Designing a minibinder against a Lactobacillus NTF2 fold immunity protein

The target is an NTF2 fold immunity protein domain-containing protein from an unclassified Lactobacillus.

Target sequence: MEQIDKRELENQIYSFMKEMNIWEVETEQKYSEVGIEDYGVEAGKKLKSIYDAYLTVKDRHLGRLPIPNAGFPPEYDLNCEKITNVTVLSSKKVKVETIWTHPVVEESKIKYRYIMINSNGKWLLDSKKMYSSVTQKWKGITF

Starting binder: MSFDKEEVYEAMSEFLEEAFDRGDREAIESFLEALADAGDTELANLFWELYREFRHEYRRFWYRRR

Computed backbone of the complex, before any changes:
């Protein structure tokens, strides 16, 4: 069985998180300056470019596109989200678990679970789940 | 003392709907800051869960306000 390079996989998810952080910070600032009516299409195009580079190809019915909202603090931040476990499910499929810690209320933590799939030698994000404290179940969410 | 998560979830959901309808991001940020100041971890988690959901679905309200 071929050994999975966890460093390459982790770098891929970290790079995704960085791109999403940069996108949301810029988008929130632009929405504040010129409004979603004037920038929303551009924000959507940029977000789609990130999704195309990092996600598997599938129909994501309820997603942030075509005109995404943006907020503060950014949803992705490497200072707030840490990988806690990487589980190899197969030679081409891995589960990555993280904990996101609120940047102001440090006791507030949210658990995420990502599925990554190797497609033609590249690790792509396939799905994301969040642990819901209301239902006490894992809920599929969009990126 | 416990709280009814479903009642709190509904109240926060209503607050978020009203704040997003008015474009009042300052109200959302002020509420989050108040939860942080109070140190209420469970409420902060519930609010953040809802806020992330509304951040992803708000595009429908944004289009329809015009």
């Amino acid at each position: 069985m071929e050994q999975i390079d966890k460093r390459e996989l982790e770098n891929q998810i970290y790079s995704f998180m960085k791109e999403m952080n940069i996108w949301e910070v810029e988008t929130e600032q632009k929405y504040s300056e010129v409004g979603i009516e004037d920038y929303g299409v551009e924000a959507g195009k940029k977000l789609k470019s990130i999704y195309d580079a990092y996600l598997t190809v599938k129909d994501r019915h309820l997603g942030r596109l075509p005109i995404p909202n943006a907020g503060f603090p950014p949803e992705y931040d490497l200072n707030c989200e840490k990988i806690t476990n990487v589980t190899v499910l197969s030679s081409k499929k891995v589960k990555v678990e993280t904990i996101w810690t609120h940047p102001v209320v440090e006791e507030s933590k949210i658990k995420y679970r990502y599925i990554m799939i190797n497609s033609n030698g590249k690790w792509l994000l396939d799905s994301k789940k969040m642990y819901s404290s209301v239902t006490q179940k894992w809920k599929g969410i969009t990126f | 003392m416990s709280f009814d998560k479903e009642e709190v979830y509904e109240a926060m959901s209503e607050f978020l709907e009203e704040a997003f309808d008015r474009g009042d991001r300052e109200a959302i940020e002020s509420f989050l800051e108040a939860l942080a100041d109070a140190g209420d971890t469970e409420l902060a988690n519930l609010f953040w869960e809802l806020y992330r959901e509304f951040r992803h679905e708000y595009r429908r309200f944004w289009y329809r306000r015009r």

All structures and binding effects here come from computation, not measurement.

1. Any binding penalty from R25D, E29W and N45D, when binder Arg25 pairs with target Glu28, binder Glu29 lies near that same acid, and binder Asn45 hydrogen-bonds to target Ser108 and Lys109? Yes, a predicted penalty, so the starting design remains the current lead. The variant cannot be placed reliably, but reversing the charge at 25 plausibly turns attraction into repulsion.

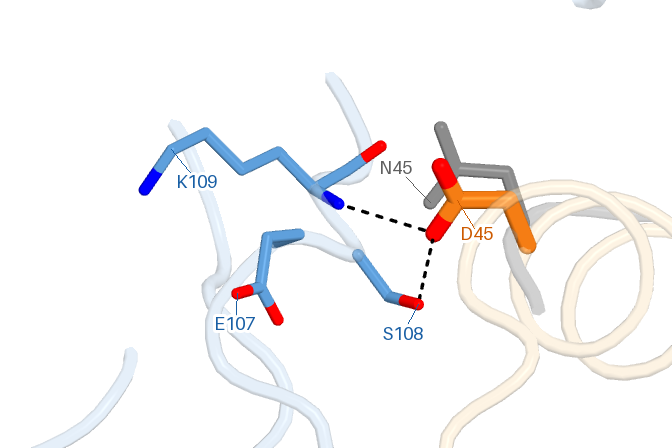
N45D beside target Glu107, Ser108 and Lys109, with the old side chain gray, the new one orange and target residues blue. Each close-up shows one of several predicted models, with close polar atoms joined by dashes; the description keeps to bonds found in a majority of the models.

2. Would E49V and E53Y tighten or loosen the grip, given that binder Glu49 contacts target Met130 and Ser132, and binder Glu53 pairs with target Lys139? Loosen it greatly, the prediction says. No dependable structure emerges; losing a hydrogen bond and a salt bridge together may be responsible.

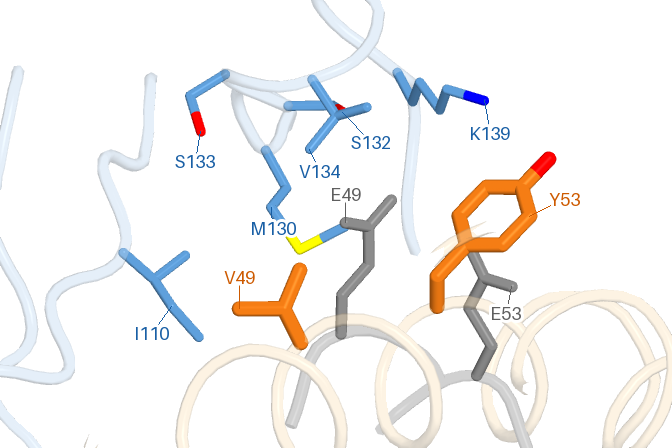
E49V and E53Y near target Met130, Ser132 and Lys139.

3. Does the L46V, Y58D and R66L variant lose affinity, when the old residues respectively graze target Val134, rest on Asn69 and skim Glu37? No, predicted affinity is preserved, though the variant is not adopted. The valine settles against target Val134 while the aspartate finds no lasting partner, perhaps an even trade.

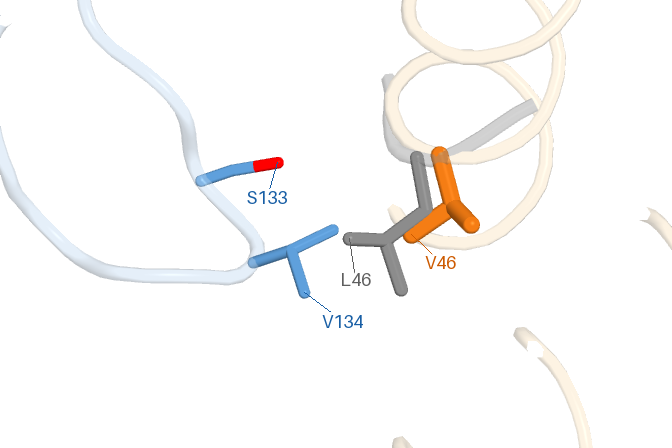
L46V beside target Ser133 and Val134.

4. Would L32E, Y51R and Y63E improve on the current lead, where these positions respectively brush target Pro73, brush Phe72 and lean on Ile67? No, a predicted setback. The binding geometry is uncertain, but three new charges may suit these nonpolar neighbors poorly.

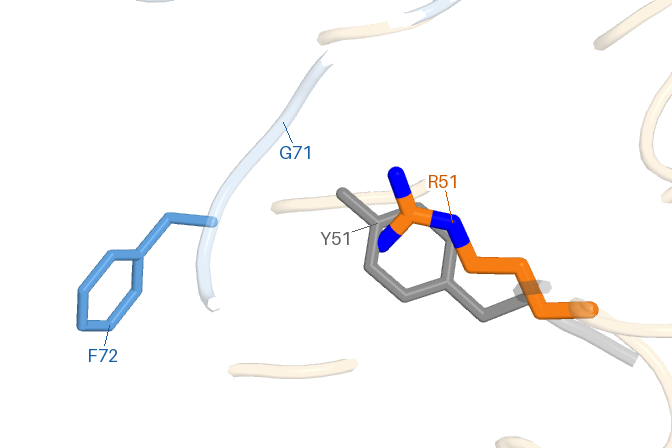
Y51R beside target Gly71 and Phe72.

5. Is combining R25E, N45D, L46A and E53R harmful or helpful, where the original side chains meet target Glu28, Ser108, Val134 (faintly) and Lys139? Harmful, according to the prediction. Although the new contacts are unresolved, the reversals at 25 and 53 could each replace a salt bridge with a pair of like charges.

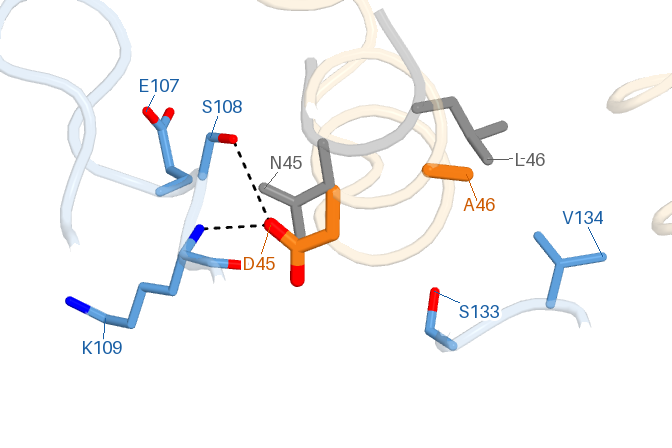
N45D and L46A near target Ser108, Lys109, Ser133 and Val134.

6. Any penalty from L46V, Y51F, E57K and R59M, when the first three positions only skim the target and binder Arg59 hydrogen-bonds to target Leu65's backbone? Yes, weaker binding is predicted, with no trustworthy placement. Methionine cannot reproduce arginine's side-chain hydrogen bonds, which is one possible cause.

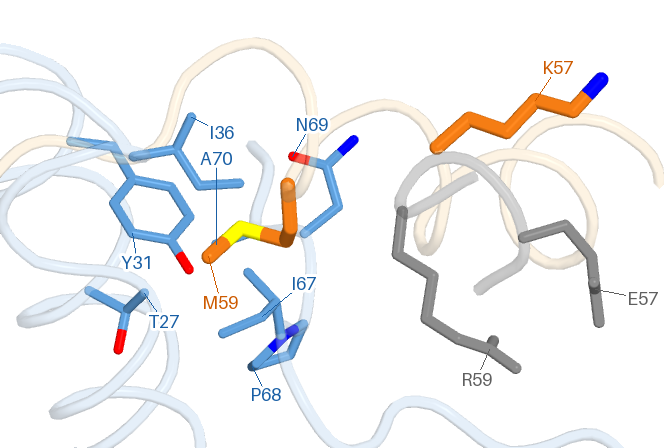
R59M and E57K, overlaid on the earlier design's pose, near target Tyr31, Ile67 and Asn69.

7. Would F20M and Y51R tighten or loosen the hold, given that the old rings lightly touch target Asn69 and Phe72, respectively? Loosen it, as modelled. No clear arrangement results, and such faint original contacts do not explain the loss.

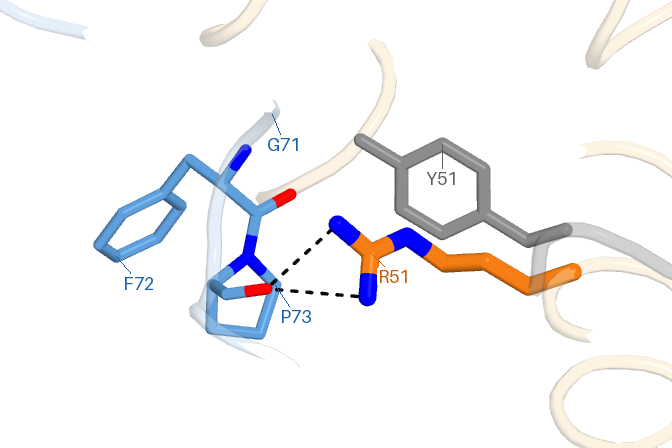
Y51R near target Gly71, Phe72 and Pro73.

8. Does the N45T, W48S and Y63L variant lose affinity, with the asparagine bonded to target Ser108, the tryptophan against target Pro73, Trp100 and Ile110, and the tyrosine on target Ile67? No, computed affinity holds, and the current lead stays. The serine hydrogen-bonds to target Ser108, while the threonine and leucine make little contact. Binder Arg52 gains packing on target Trp100, Ile110 and Met130, possibly compensating for the missing ring.

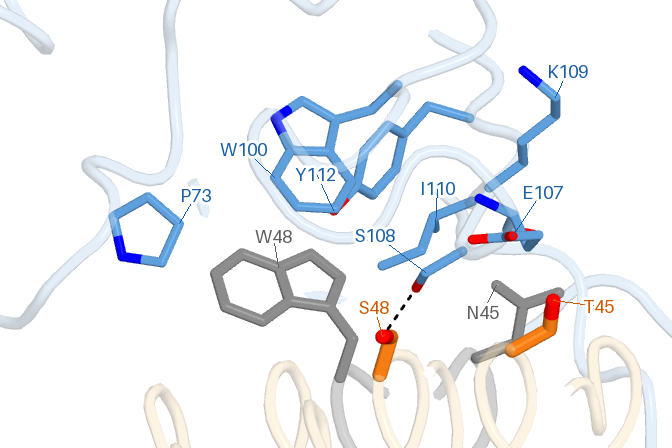
W48S and N45T among target Pro73, Trp100, Ser108 and Ile110.

9. Would switching to F20K, E29L, R55I and R59L improve our hit, when the first two positions lie near target Asn69 and Glu28, and the arginines bond to target Glu24 and Leu65, respectively? No, a large predicted setback, without a credible bound structure. Removing both arginines' polar contacts may contribute, but no substitution can be singled out.

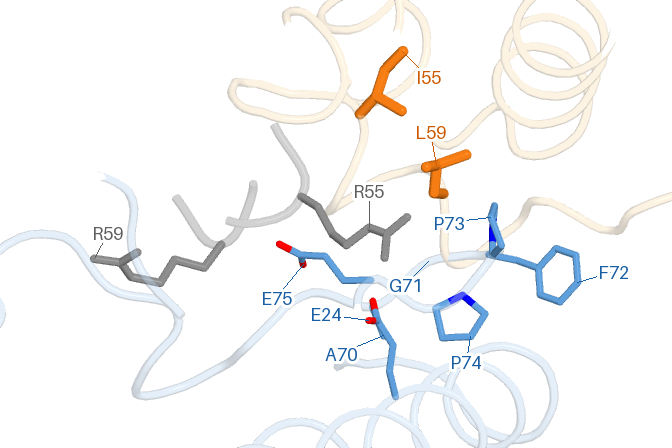
R55I and R59L, overlaid on the earlier design's pose, near target Glu24, Gly71 and Pro73.

10. Is the set F20H, T41H, H56W and R59M harmful or helpful, where binder His56 hydrogen-bonds to target Glu75 and Thr142, and the others meet target Asn69, Glu107 and Leu65? Harmful, the calculation suggests. The complex is poorly defined, but tryptophan may be too bulky for the histidine's polar niche.

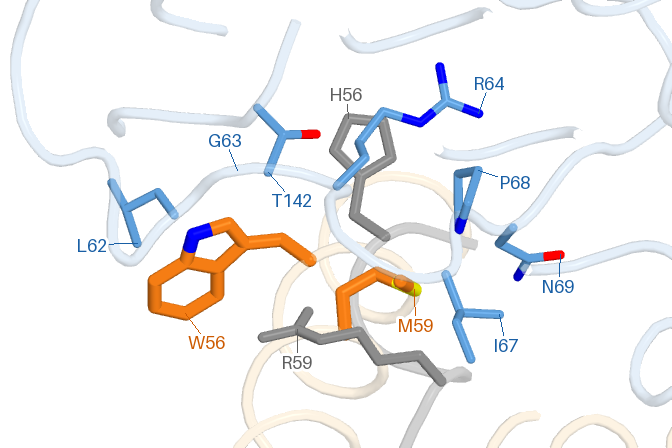
H56W and R59M near target Arg64, Ile67 and Thr142.

11. Any binding penalty from T41P, N45T and R60M, whose predecessors respectively rest on target Glu107, bond to Ser108 and Lys109, and graze Leu62? None; it's a predicted bonus, and this becomes the current lead. Binder Pro41 lies against target Val105, Glu107 and Ser108, binder Thr45 bonds to that serine through both backbone and side chain, and the methionine has no stable partner. Proline often suits a helix's first turn, so it may help seat this end of the binder's third helix.

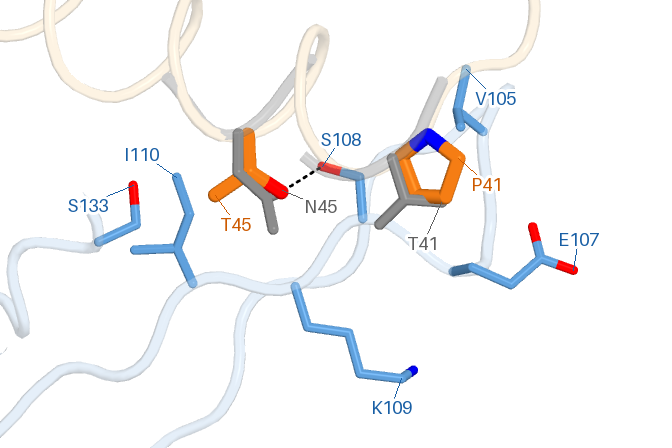
N45T and T41P beside target Val105, Glu107 and Ser108.

12. Would L32R and A44V tighten or loosen the grip, when binder Leu32 just reaches target Phe72 and binder Ala44 sits on target Val105? Tighten it, as predicted, and both are carried forward. The arginine hydrogen-bonds to target Phe72's backbone and lies along Pro73, while the valine spans target His102, Val105 and Ser108. The added bond, the fuller packing or both could account for the gain.

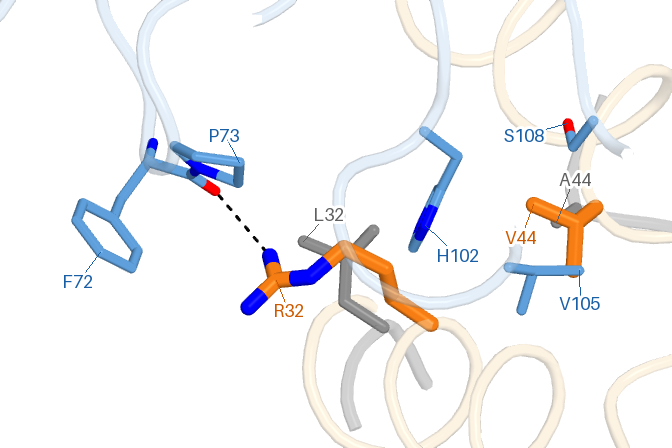
A44V and L32R near target Phe72, Pro73, His102 and Val105.

13. Does the E6L, R25H and R59I variant lose affinity, given binder Arg25's salt bridge to target Glu28 and the others' glancing contacts with target Val134 and Asn69? Yes, predicted affinity falls. The histidine holds no steady contact, and the other two remain marginal. The missing salt bridge is a likely contributor.

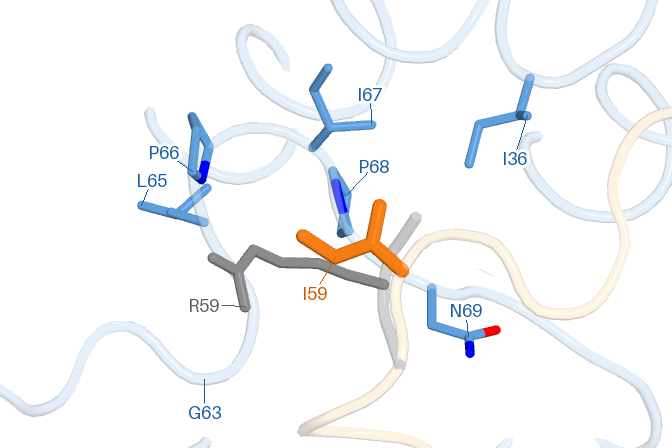
R59I near target Ile36, Ile67 and Asn69.

14. Would T45L, E49D and Y51K improve on the current lead, where these positions hydrogen-bond to target Ser108, Ser133 and Phe72, respectively? No, a severe setback is predicted, and the variant's placement is unreliable. Leucine lacks threonine's hydroxyl, and aspartate may be too short to maintain glutamate's contacts despite sharing its charge.

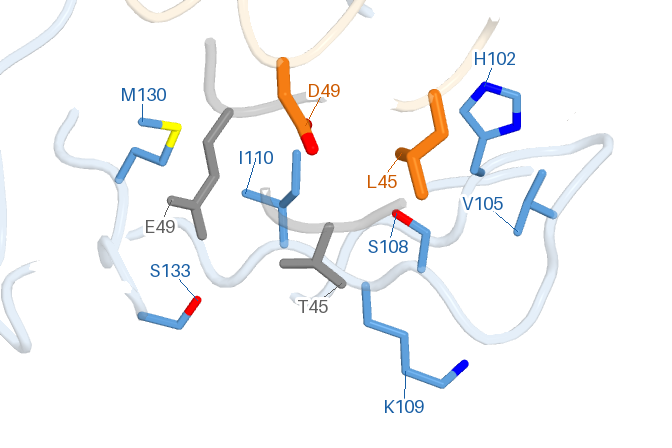
E49D and T45L near target Ser108, Ile110, Met130 and Ser133.

15. Is pairing R25F with E53L harmful or helpful, when the old residues form salt bridges with target Glu28 and Lys139? Harmful, by the computed result. The phenylalanine finds no regular partner, while the leucine rests on target Met130 and Lys139. That extra packing apparently cannot repay the loss of both charge pairs.

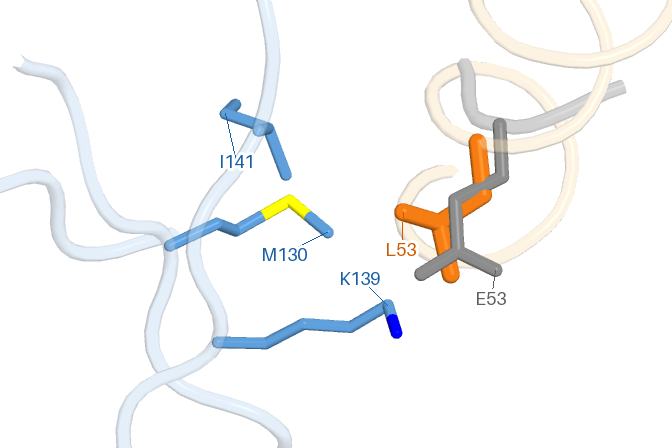
E53L beside target Met130, Lys139 and Ile141.

16. Any penalty from Y9E, L46I, R55S and Y63W, when the first two positions adjoin target Val134, binder Arg55 bonds to target Glu24 and Pro73, and binder Tyr63 leans on target Tyr31 and Ile36? None; predicted binding improves, making this the current lead. The glutamate and isoleucine both contact target Val134, while the serine and tryptophan largely disengage. Binder Arg52 and Glu53 gain packing on target Met130, which may help, but with several bonds lost the contacts do not fully explain the gain.

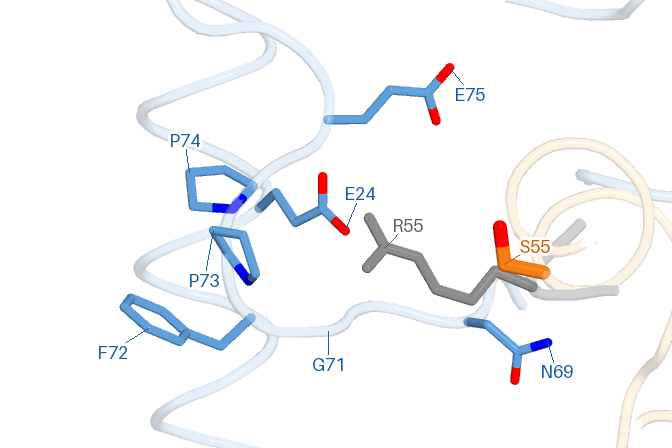
R55S near target Glu24, Asn69 and Pro73.

17. Would W48T, E57R and R64K tighten or loosen the grip, with binder Trp48 against target Pro73, Trp100 and His102, and the others skimming target Gly63 and Glu37? Neither, likely: predicted binding is similar, so the current lead stands. The threonine contacts target Trp100 and Ile110. Binder Arg52 loses its salt bridge to target Glu75 but reaches target Trp100, perhaps again making up for a smaller neighbor.

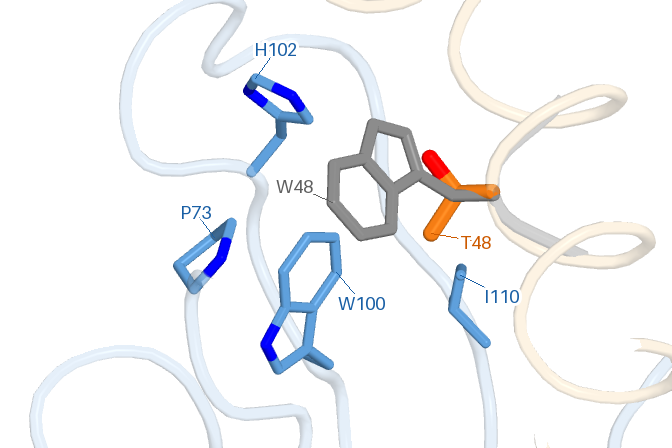
W48T among target Pro73, Trp100, His102 and Ile110.

The best design is the one from trial 16, predicted to bind far better than the start and with a confidently modelled interface. It carries Y9E, L32R, T41P, A44V, N45T, L46I, R55S, R60M and Y63W.

Final binder: MSFDKEEVEEAMSEFLEEAFDRGDREAIESFREALADAGDPELVTIFWELYREFSHEYRMFWWRRR

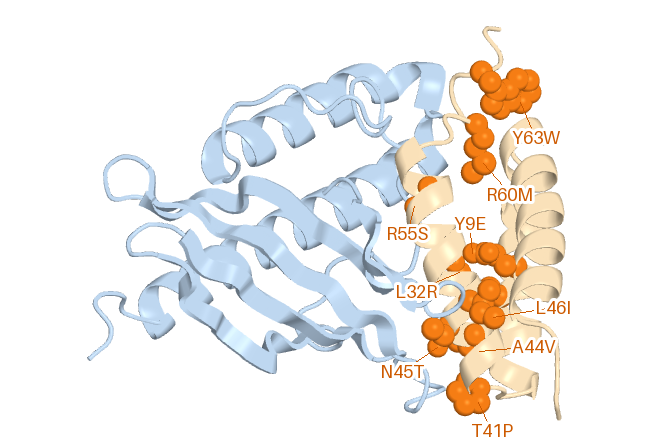
The final complex, with the target pale blue, the binder pale orange and side chains that differ from the start as orange spheres.

What does this target want from a binder? The predictions favor an interface carried by the binder's third helix. Compact Pro41 and Val44 cover target Val105, a threonine at 45 bonds to target Ser108, and a branched nonpolar residue at 46 meets target Val134. Further along, the favored side chains are polar: binder Glu49 for target Ser133, binder Arg52 and His56 for target Glu75, and binder Glu53 for target Lys139. Outside that helix, arginine at 25 complements target Glu28, and arginines at 32 and 59 bond to the target's backbone. Binder position 48 tolerates small hydroxyl-bearing residues, and the arginine at 55 is dispensable.

The predictions disfavor breaking the salt bridges at binder positions 25 and 53, shortening Glu49, enlarging His56, replacing Tyr51, making 59 nonpolar, or putting aspartate or leucine at 45. Because every trial combines substitutions, each of these preferences remains an inference.